Side-chain changes in a nanobody directed at O67189

The target is the protein with UniProt accession O67189, modelled with this sequence: METTIFQFQKTFFTKPPKERVFVLHGEEQYLIRTFLSKLKEKYGENYTVLWGDEISEEEFYTALSETSIFGGSKEKAVVIYNFGDFLKKLGRKKKEKERLIKVLRNVKSNYVFIVYDAKLQKQELSSEPLKSVASFGGIVVANRLSKERIKQLVLKKFKEKGINVENDALEYLLQLTGYNLMELKLEVEKLIDYASEKKILTLDEVKRVAFSVSENVNVFEFVDLLLLKDYEKALKVLDSLISFGIHPLQIMKILSSYALKLYTLKRLEEKGEDLNKAMESVGIKNNFLKMKFKSYLKANSKEDLKNLILSLQRIDAFSKLYFQDTVQLLRDFLTSRLEREVVKNTSHGG

The starting nanobody, numbered sequentially like the target, is: QVQLQESGGGLVQPGGSLRLSCAASGFTFSSYDMSWVRQAPGEGREWVSSISDSGGYTYYADSVKGRFTIARDNVKNTLYLLMDSLKSDDTAVYYCAREDFGWDYESYFDYWGQGTQVTVSS

Backbone model:
Amino acid sequence: METTIFQFQKTFFTKPPKERVFVLHGEEQYLIRTFLSKLKEKYGENYTVLWGDEISEEEFYTALSETSIFGGSKEKAVVIYNFGDFLKKLGRKKKEKERLIKVLRNVKSNYVFIVYDAKLQKQELSSEPLKSVASFGGIVVANRLSKERIKQLVLKKFKEKGINVENDALEYLLQLTGYNLMELKLEVEKLIDYASEKKILTLDEVKRVAFSVSENVNVFEFVDLLLLKDYEKALKVLDSLISFGIHPLQIMKILSSYALKLYTLKRLEEKGEDLNKAMESVGIKNNFLKMKFKSYLKANSKEDLKNLILSLQRIDAFSKLYFQDTVQLLRDFLTSRLEREVVKNTSHGG
Amino acid sequence: QVQLQESGGGLVQPGGSLRLSCAASGFTFSSYDMSWVRQAPGEGREWVSSISDSGGYTYYADSVKGRFTIARDNVKNTLYLLMDSLKSDDTAVYYCAREDFGWDYESYFDYWGQGTQVTVSS
């Protein structure tokens, strides 16, 4: 069978399907994590995780067939990460792949969830063993949620707690988190605690609360501080992001995207293009984001943006070519910019 | 303002066919899963069929599998239910419903149309 994760979740926990093996994949990984969290809650000690890059073939097959003696249920929920790595260990041999398919087909007592960290392409789903899993088990997709759906989800959560959030505060929060559901859940919970007595959230309050918390989890705040040339605060936020496990390549990707958009906007302004239309042409349609980009344009010359883009390209190249630490390269960049500001301020004193 | 307006109901003989339509406005139709739900006289509401936001996935109650087909046109913002091989048990008011979900991802229907009557009678 093929289904969406919303439909699958509706039925699995009330009237479980006859199928025993499921592939979970999709662009909206938070939905998969939420489903697995509920699965872990249901199965408790009978919830088993296998890492395909770490487990032997024999251990893998044993885990699929083994039943539990804990609690009132003998079935397990077996969750498999890095299944692609497990397939690489089997190689291209038909006999090994046929054995894997036979074992998966004959799972009787347990539920098996093969979890991918991305949306699988049609060709991947049409290849064995997943082609066979589609016939005797299920393929469950977590499609990307629209920005409108994410906004409504956030509004609903504030409404449940009786909290009125101003529209500009809400738009700031959504942009700050990049519409990331994992980050939004954390930020919304903190804002609810903050507003528990007042029951109103303004833009200034969201900026204060989210700012102090985003030092720990928010790439957008780092990019904002860097583009507004607050290099000291940017360094502190960078260190917090790394300590909370944000991948440095994600930081570089977002910063590079913003820098390129800003450089494009500078060129369009030089051509006499209307700034509002130019912003929409590079995907900036939200009024709050337009205000932020206007601030970034005021703070940075075209030459500043060109130099930033070149610096980010150099950091990326050195990270890959010379195996240098991306985080340290980025930290060195910010430290150099901060030191230039100190020197500039002392020489202007004259 | 979200609006859902059903049409296409009527009186039909057993074994007949009907096509229901639901015109949607006031929201981004292509962003929402949609459903048909029916209510027979003296009964509670019974889910009939659902379709994903893209139209790529369809779901049917066992009572209608093989006889009903759900479809959507995201350009025209219209939901359809093609009903074949109708039975007296299919007599009901048929509602178009928009599916939404909460923070815990439990789904529910947040907006409903006014309904269209389908009567299957010899």
């Amino acid at each position: 069978m093929e289904t969406t994760i919303f439909q699958f979740q509706k039925t699995f926990f009330t009237k479980p399907p006859k199928e025993r093996v499921f592939v979970l994949h999709g662009e909206e990984q938070y939905l998969i994590r939420t489903f697995l969290s509920k699965l872990k809650e249901k199965y408790g000690e009978n919830y088993t995780v296998l890492w395909g890059d770490e487990i032997s073939e024999e251990e893998f097959y044993t885990a699929l067939s083994e039943t539990s003696i804990f609690g009132g249920s003998k079935e397990k929920a077996v969750v498999i990460y890095n299944f692609g790595d497990f397939l690489k260990k089997l190689g291209r041999k038909k006999k090994e792949k046929e054995r894997l398919i036979k074992v998966l087909r004959n799972v009787k007592s347990n539920y098996v969830f093969i979890v991918y960290d991305a949306k699988l392409q049609k060709q991947e789903l049409s290849s064995e063993p997943l082609k066979s899993v589609a016939s005797f088990g299920g393929i469950v997709v977590a499609n990307r949620l629209s920005k409108e759906r994410i906004k409504q989800l956030v509004l609903k959560k504030f409404k449940e707690k009786g909290i009125n959030v101003e529209n500009d505060a809400l738009e700031y929060l959504l942009q700050l988190t990049g519409y990331n559901l994992m980050e939004l859940k954390l930020e919304v919970e903190k804002l609810i605690d903050y507003a528990s007595e007042k029951k109103i959230l303004t833009l200034d309050e969201v900026k204060r609360v989210a700012f102090s918390v985003s030092e720990n989890v928010n790439v957008f705040e780092f990019v904002d501080l860097l583009l507004l040339k607050d290099y000291e605060k940017a360094l502190k936020v960078l260190d917090s992001l790394i300590s909370f496990g944000i991948h440095p390549l994600q930081i570089m990707k977002i910063l590079s995207s913003y820098a390129l958009k800003l450089y494009t906007l500078k060129r369009l302004e030089e051509k006499g293009e209307d700034l509002n239309k130019a912003m929409e042409s590079v995907g900036i349609k939200n009024n709050f984001l337009k205000m932020k980009f206007k601030s970034y344009l005021k703070a940075n010359s075209k030459e500043d943006l060109k130099n930033l883009i070149l610096s980010l390209q150099r950091i990326d190249a050195f990270s890959k070519l010379y195996f240098q630490d991306t985080v340290q390269l980025l930290r060195d960049f910010l430290t150099s910019r901060l030191e230039r500001e100190v020197v500039k301020n002392t020489s202007h004193g004259g | 303002q979200v609006q859902l307006q059903e049409s296409g109901g009527g009186l039909v003989q057993p074994g007949g066919s009907l096509r229901l339509s639901c015109a949607a406005s006031g929201f981004t139709f292509s962003s929402y899963d949609m459903s048909w739900v029916r209510q027979a006289p003296g009964e509670g509401r019974e889910w009939v069929s659902s379709i994903s936001d893209s139209g790529g996935y369809t779901y049917y109650a066992d009572s209608v599998k093989g006889r009903f087909t759900i479809a959507r046109d995201n350009v025209k913002n219209t939901l359809y239910l093609l009903m074949d091989s109708l039975k007296s048990d299919d007599t009901a008011v048929y509602y178009c419903a928009r599916e939404d979900f909460g923070w815990d991802y439990e789904s529910y229907f947040d907006y409903w149309g006014q309904g269209t009557q389908v009567t299957v009678s010899s």

All structures and binding effects described here come from computation and have not been measured in a laboratory.

The first design carries Y32W, best thought of as neutral for predicted binding. The binder's Tyr32, in CDR1, rests against target Arg149. The tryptophan variant cannot be placed reliably on the target, so whether the larger ring does the same is unknown. The starting sequence remains the working design.

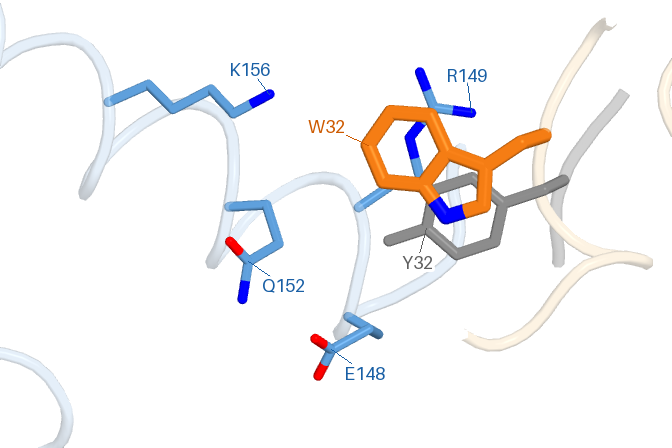
Y32W beside target Glu148, Arg149, Gln152 and Lys156, with the old side chain gray, the new one orange and target residues blue. The close-ups each come from a single predicted structure, whose polar contacts are dashed; only those that persist from model to model count as bonds in the text.

The pair D53Y and E106S probably gives a far better binder, and both are carried forward. Neither original residue holds a steady contact. In CDR2, Tyr53 now lies against target Ser146, while Ser106 in CDR3 only grazes target Gln9 and Lys38. Elsewhere, binder Trp47 meets target Gln7, and binder Tyr57 trades packing near the target's N-terminus for a hydrogen bond to Lys119. The gain may reflect this wider resettling and cannot be assigned to either change.

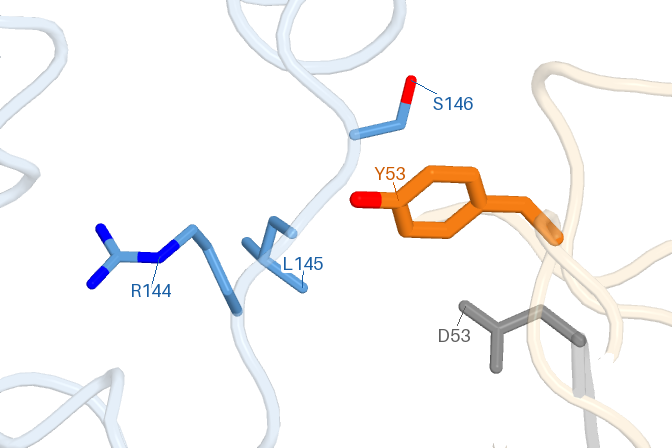
D53Y beside target Arg144, Leu145 and Ser146.

If Y32H, S50Y, Y105F and S107A go ahead, the working design is expected to be outperformed, and all four are kept. In CDR2, Tyr50 reaches target Thr4 and Gln7, hydrogen-bonding to the former, where serine had no steady partner. In CDR3, Phe105 gives up a hydrogen bond to the backbone of target Leu181 but stays in the largely nonpolar patch of Tyr30, Leu31, Leu153 and Leu181, adding Phe6, Thr34 and Lys185. Binder His32 still touches target Arg149, without the hydrogen bond, and binder Ala107 retains the contact with target Phe6.

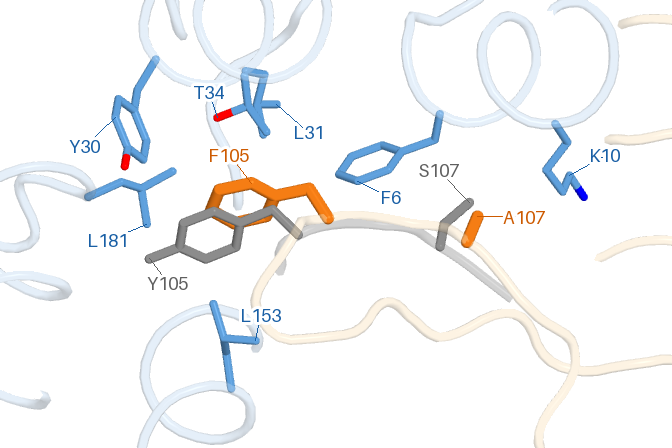
Y105F and S107A among target Phe6, Tyr30, Leu31, Leu153 and Leu181.

With T58Y, F101V, G102E, W103I and A107W in place, the binder is predicted to fall far short of the working design, which is retained. Beforehand, Phe101 of CDR3 covers target Phe6, Leu145, Arg149 and Leu153, and its neighbour Trp103 lies along target Leu153, Lys157, Lys185 and Val188. Smaller branched side chains plausibly fill these surfaces poorly, but the new complex is too uncertain to confirm this.

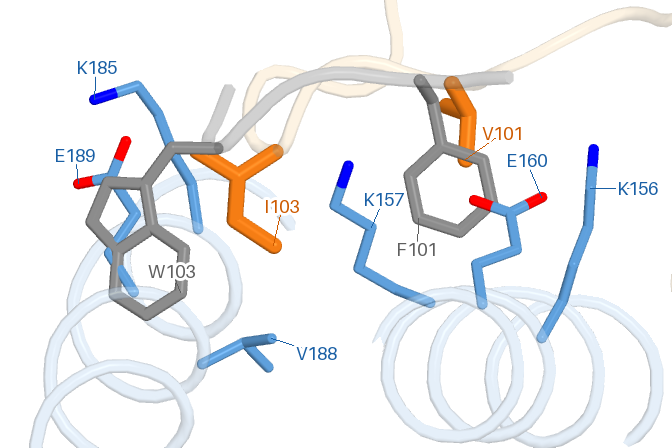
W103I and F101V near target Lys156, Lys157, Lys185 and Val188, with the old binder laid onto the new pose.

Against the target, Y57T, E99D, D100Y, F101Y and Y108G make for a much worse predicted binder and are dropped. In the working design's CDR3, Glu99 forms a salt bridge with target Lys10, Asp100 pairs with target Arg149 and Lys156, and Tyr108 hydrogen-bonds to that same Lys156. Shortening one acid and removing the other may leave these basic residues without partners, although no dependable structure is available to show it.

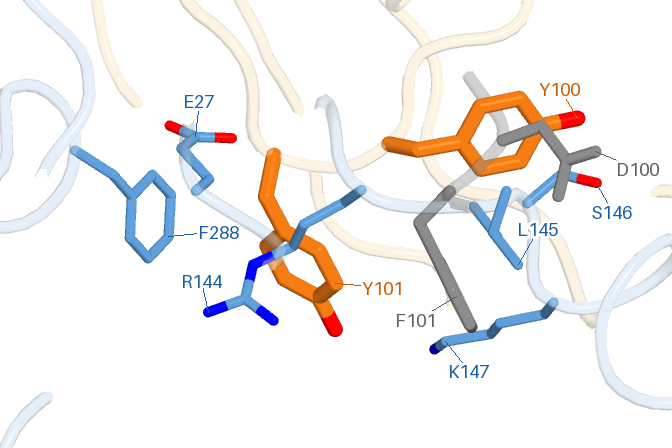
F101Y and D100Y near target Arg144, Leu145, Ser146 and Lys147, with the old binder superposed on the new pose.

The set Y53D, G102D, S106T, Y108T and Y111H can be thought of as an upgrade to predicted binding, and it enters the working design. Binder Thr106 preserves serine's hydrogen bond to target Lys38, and the unchanged binder Asp104 gains a salt bridge with target Lys185. Yet the binder's Asp53 and Thr108 lose their predecessors' hydrogen bonds, Asp102 hardly reaches the target, and His111 has no steady contact. The contacts therefore explain the gain only in part.

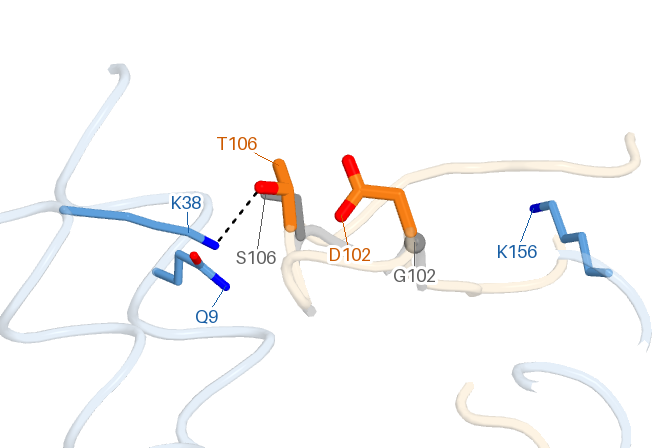
S106T and G102D with target Gln9, Lys38 and Lys156.

The single change Y59W probably gives a worse binder and is not kept. Tyr59 of CDR2 sits against target Met1 and Gln7. Tryptophan keeps both and adds Thr3, but binder Ala107 loses touch with target Phe6. The bulkier ring may shift the nanobody enough to disturb CDR3.

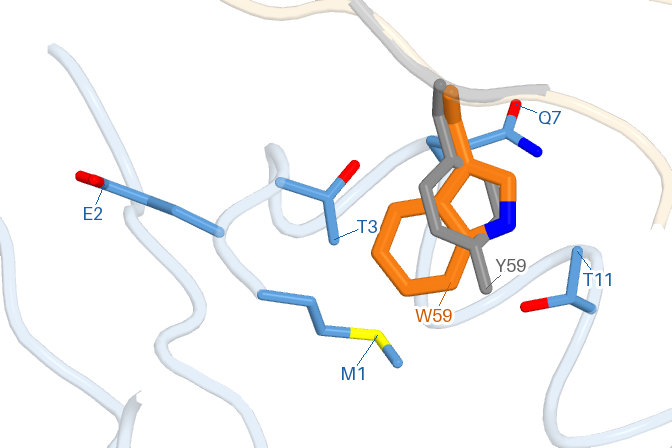
Y59W beside target Met1, Glu2, Thr3 and Gln7.

If H32Y, D33W, Y57N, F101Y and D104Q are made together, the working design remains by far the better predicted binder. Glutamine at binder position 104 removes the charge that pairs with target Lys185, and tyrosine at 101 adds a hydroxyl to a ring lying among target Phe6, Leu145 and Leu153. Either could be costly, as could the bulk at 33, but the variant has no trustworthy placement from which to judge.

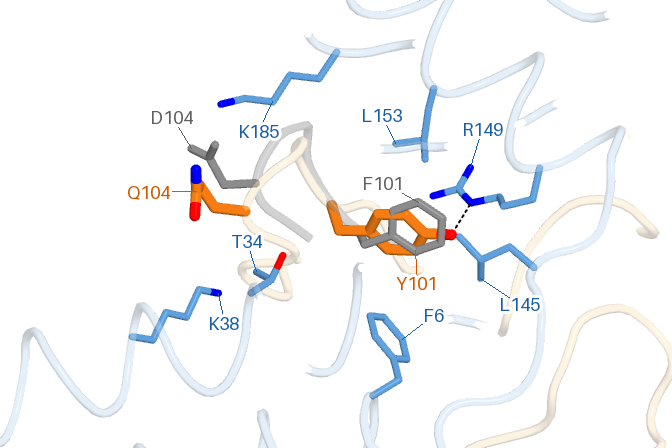
F101Y and D104Q with target Phe6, Lys38, Leu145, Leu153 and Lys185.

With H32Y, D33M, Y57E, D100E and T108Y in place, the binder slightly outperforms the working design in the predictions and replaces it. Met33 in CDR1 settles against target Phe6, a nonpolar partner that aspartate only brushed. Glu57 in CDR2 exchanges tyrosine's packing on target Glu2, Thr3, Thr4 and Val141 for a salt bridge with Lys119 and contact with Asn143. Binder Glu100 keeps aspartate's salt bridges, and the restored Tyr108 again hydrogen-bonds to target Lys156. Losses elsewhere, including binder Tyr50's hydrogen bond to target Thr4, may limit the gain.

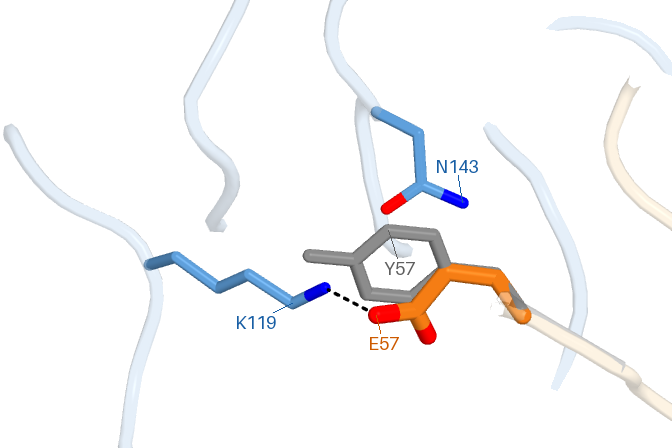
Y57E with target Lys119 and Asn143, the old binder overlaid on the new pose.

Against the target, D104E makes for a slightly better predicted binder and is adopted. The longer CDR3 acid keeps the salt bridge with target Lys185, but loses a backbone hydrogen bond to target Lys38 and approaches the like charge of target Glu189. Binder Glu100 also parts from target Lys156. These contacts do not account for the improvement.

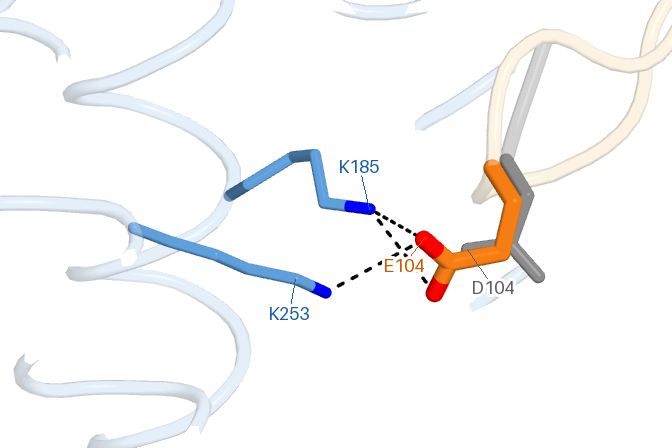
D104E with target Lys185 and Lys253.

Together, M33E, D62K and E100D amount to a downgrade in predicted binding and are set aside. Binder Glu33 gains a salt bridge with target Arg149, and binder Asp100 recovers one with target Lys156. However, methionine's contact with target Phe6 disappears, as does the hold of framework Asp62 on target Met1. Extra charge pairs apparently fail to repay those losses, perhaps because charged groups must shed water to form them.

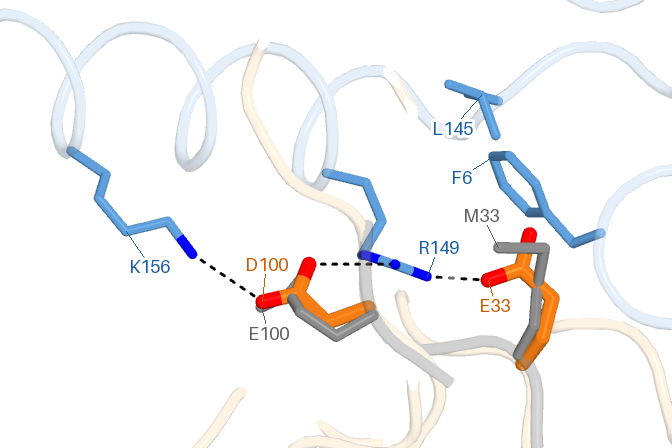
M33E and E100D with target Phe6, Leu145, Arg149 and Lys156.

The pair Y59R and Y108D probably gives a far worse binder, so both tyrosines stay. Binder Tyr59 spans target Glu2, Thr3, Thr4 and Val141, whereas arginine retains only Glu2 and Thr3 and forms no salt bridge. Binder Asp108 loses the hydrogen bond to target Lys156, and binder Glu99 separates from target Lys10. Because an earlier design improved while carrying Thr108, losing that hydrogen bond alone seems an insufficient explanation.

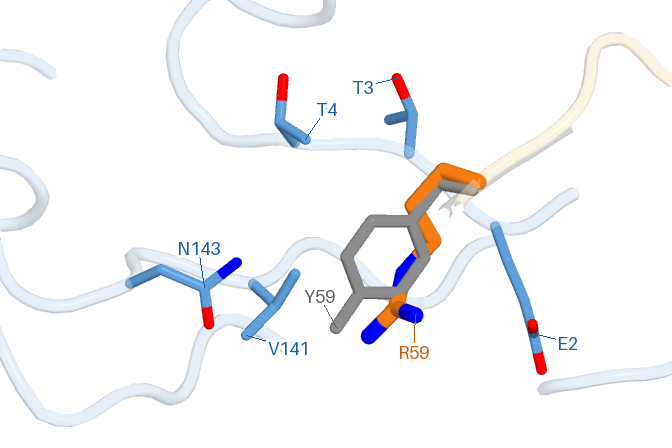
Y59R beside target Glu2, Thr3, Thr4 and Val141.

If F105Y goes ahead, the working design is still expected to be the better binder, so phenylalanine stays. Tyrosine occupies the same target patch of Tyr30, Leu31, Leu153 and Leu181 and hydrogen-bonds to the Leu181 backbone. But its own backbone bond to target Gln9 is lost, along with binder Phe101's contact with target Phe6 and binder Trp103's backbone bond to target Lys185. Accommodating the hydroxyl seems to unsettle the surrounding loop.

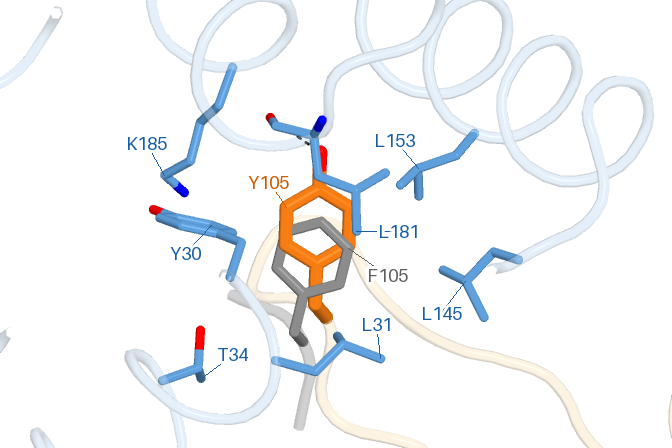
F105Y among target Tyr30, Leu31, Leu153 and Leu181.

With M33E, E104D and A107V in place, the binder is predicted to underperform the working design by a wide margin, and none is kept. Binder Met33 and Ala107 both touch target Phe6, and the alanine's backbone bonds to target Gln9. A charge and a branched side chain may suit this spot poorly, whereas Asp104 alone was only slightly inferior. The variant's position is too uncertain to test that reading.

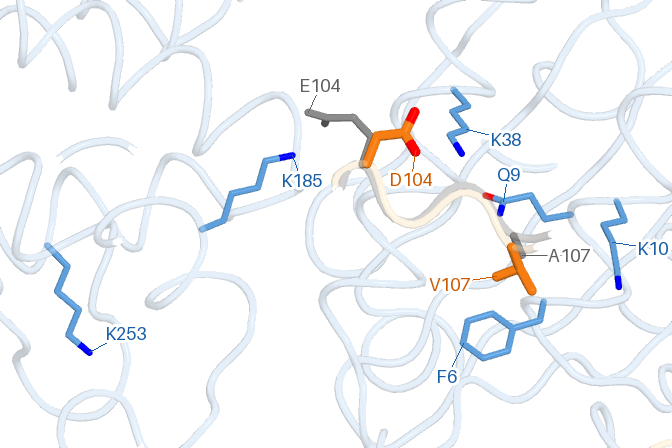
A107V and E104D with target Phe6, Gln9, Lys10, Lys38 and Lys185.

The best design overall is the one completed by D104E. It has a confidently modelled interface and is predicted to bind far better than the start, from which it differs by D33M, S50Y, Y57E, D100E, G102D, D104E, Y105F, E106T, S107A and Y111H.

Its sequence is: QVQLQESGGGLVQPGGSLRLSCAASGFTFSSYMMSWVRQAPGEGREWVSYISDSGGETYYADSVKGRFTIARDNVKNTLYLLMDSLKSDDTAVYYCAREEFDWEFTAYFDHWGQGTQVTVSS

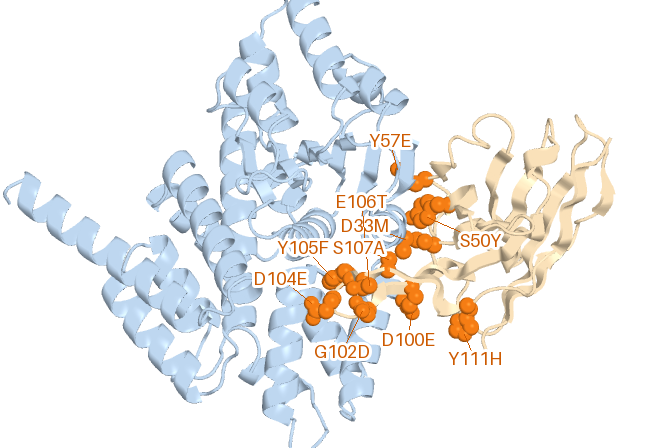
The final complex, with the target pale blue, the binder pale orange and side chains that differ from the start as orange spheres.

For this target, the predictions favor an aromatic CDR3 core in which Phe101, Trp103 and Phe105 cover the nonpolar surface around target Leu153, while Met33 and a small Ala107 adjoin target Phe6. Around that core they favor binder acids facing target bases: Glu57 with Lys119, Glu99 with Lys10, Glu100 with Arg149 and Glu104 with Lys185. Binder tyrosines at 50 and 59 cover the target's N-terminal strand, and Thr106 and Tyr108 offer hydrogen bonds to target lysines.

The predictions disfavor tryptophan at binder position 59 and tyrosine at 105, each tested alone. With less certainty, since the changes came in groups, they also disfavor replacing Phe101 or Trp103, enlarging Ala107, and placing glutamate at 33 or arginine at 59. A new hydrogen bond or salt bridge appears to be a poor trade when it costs packing against target Phe6.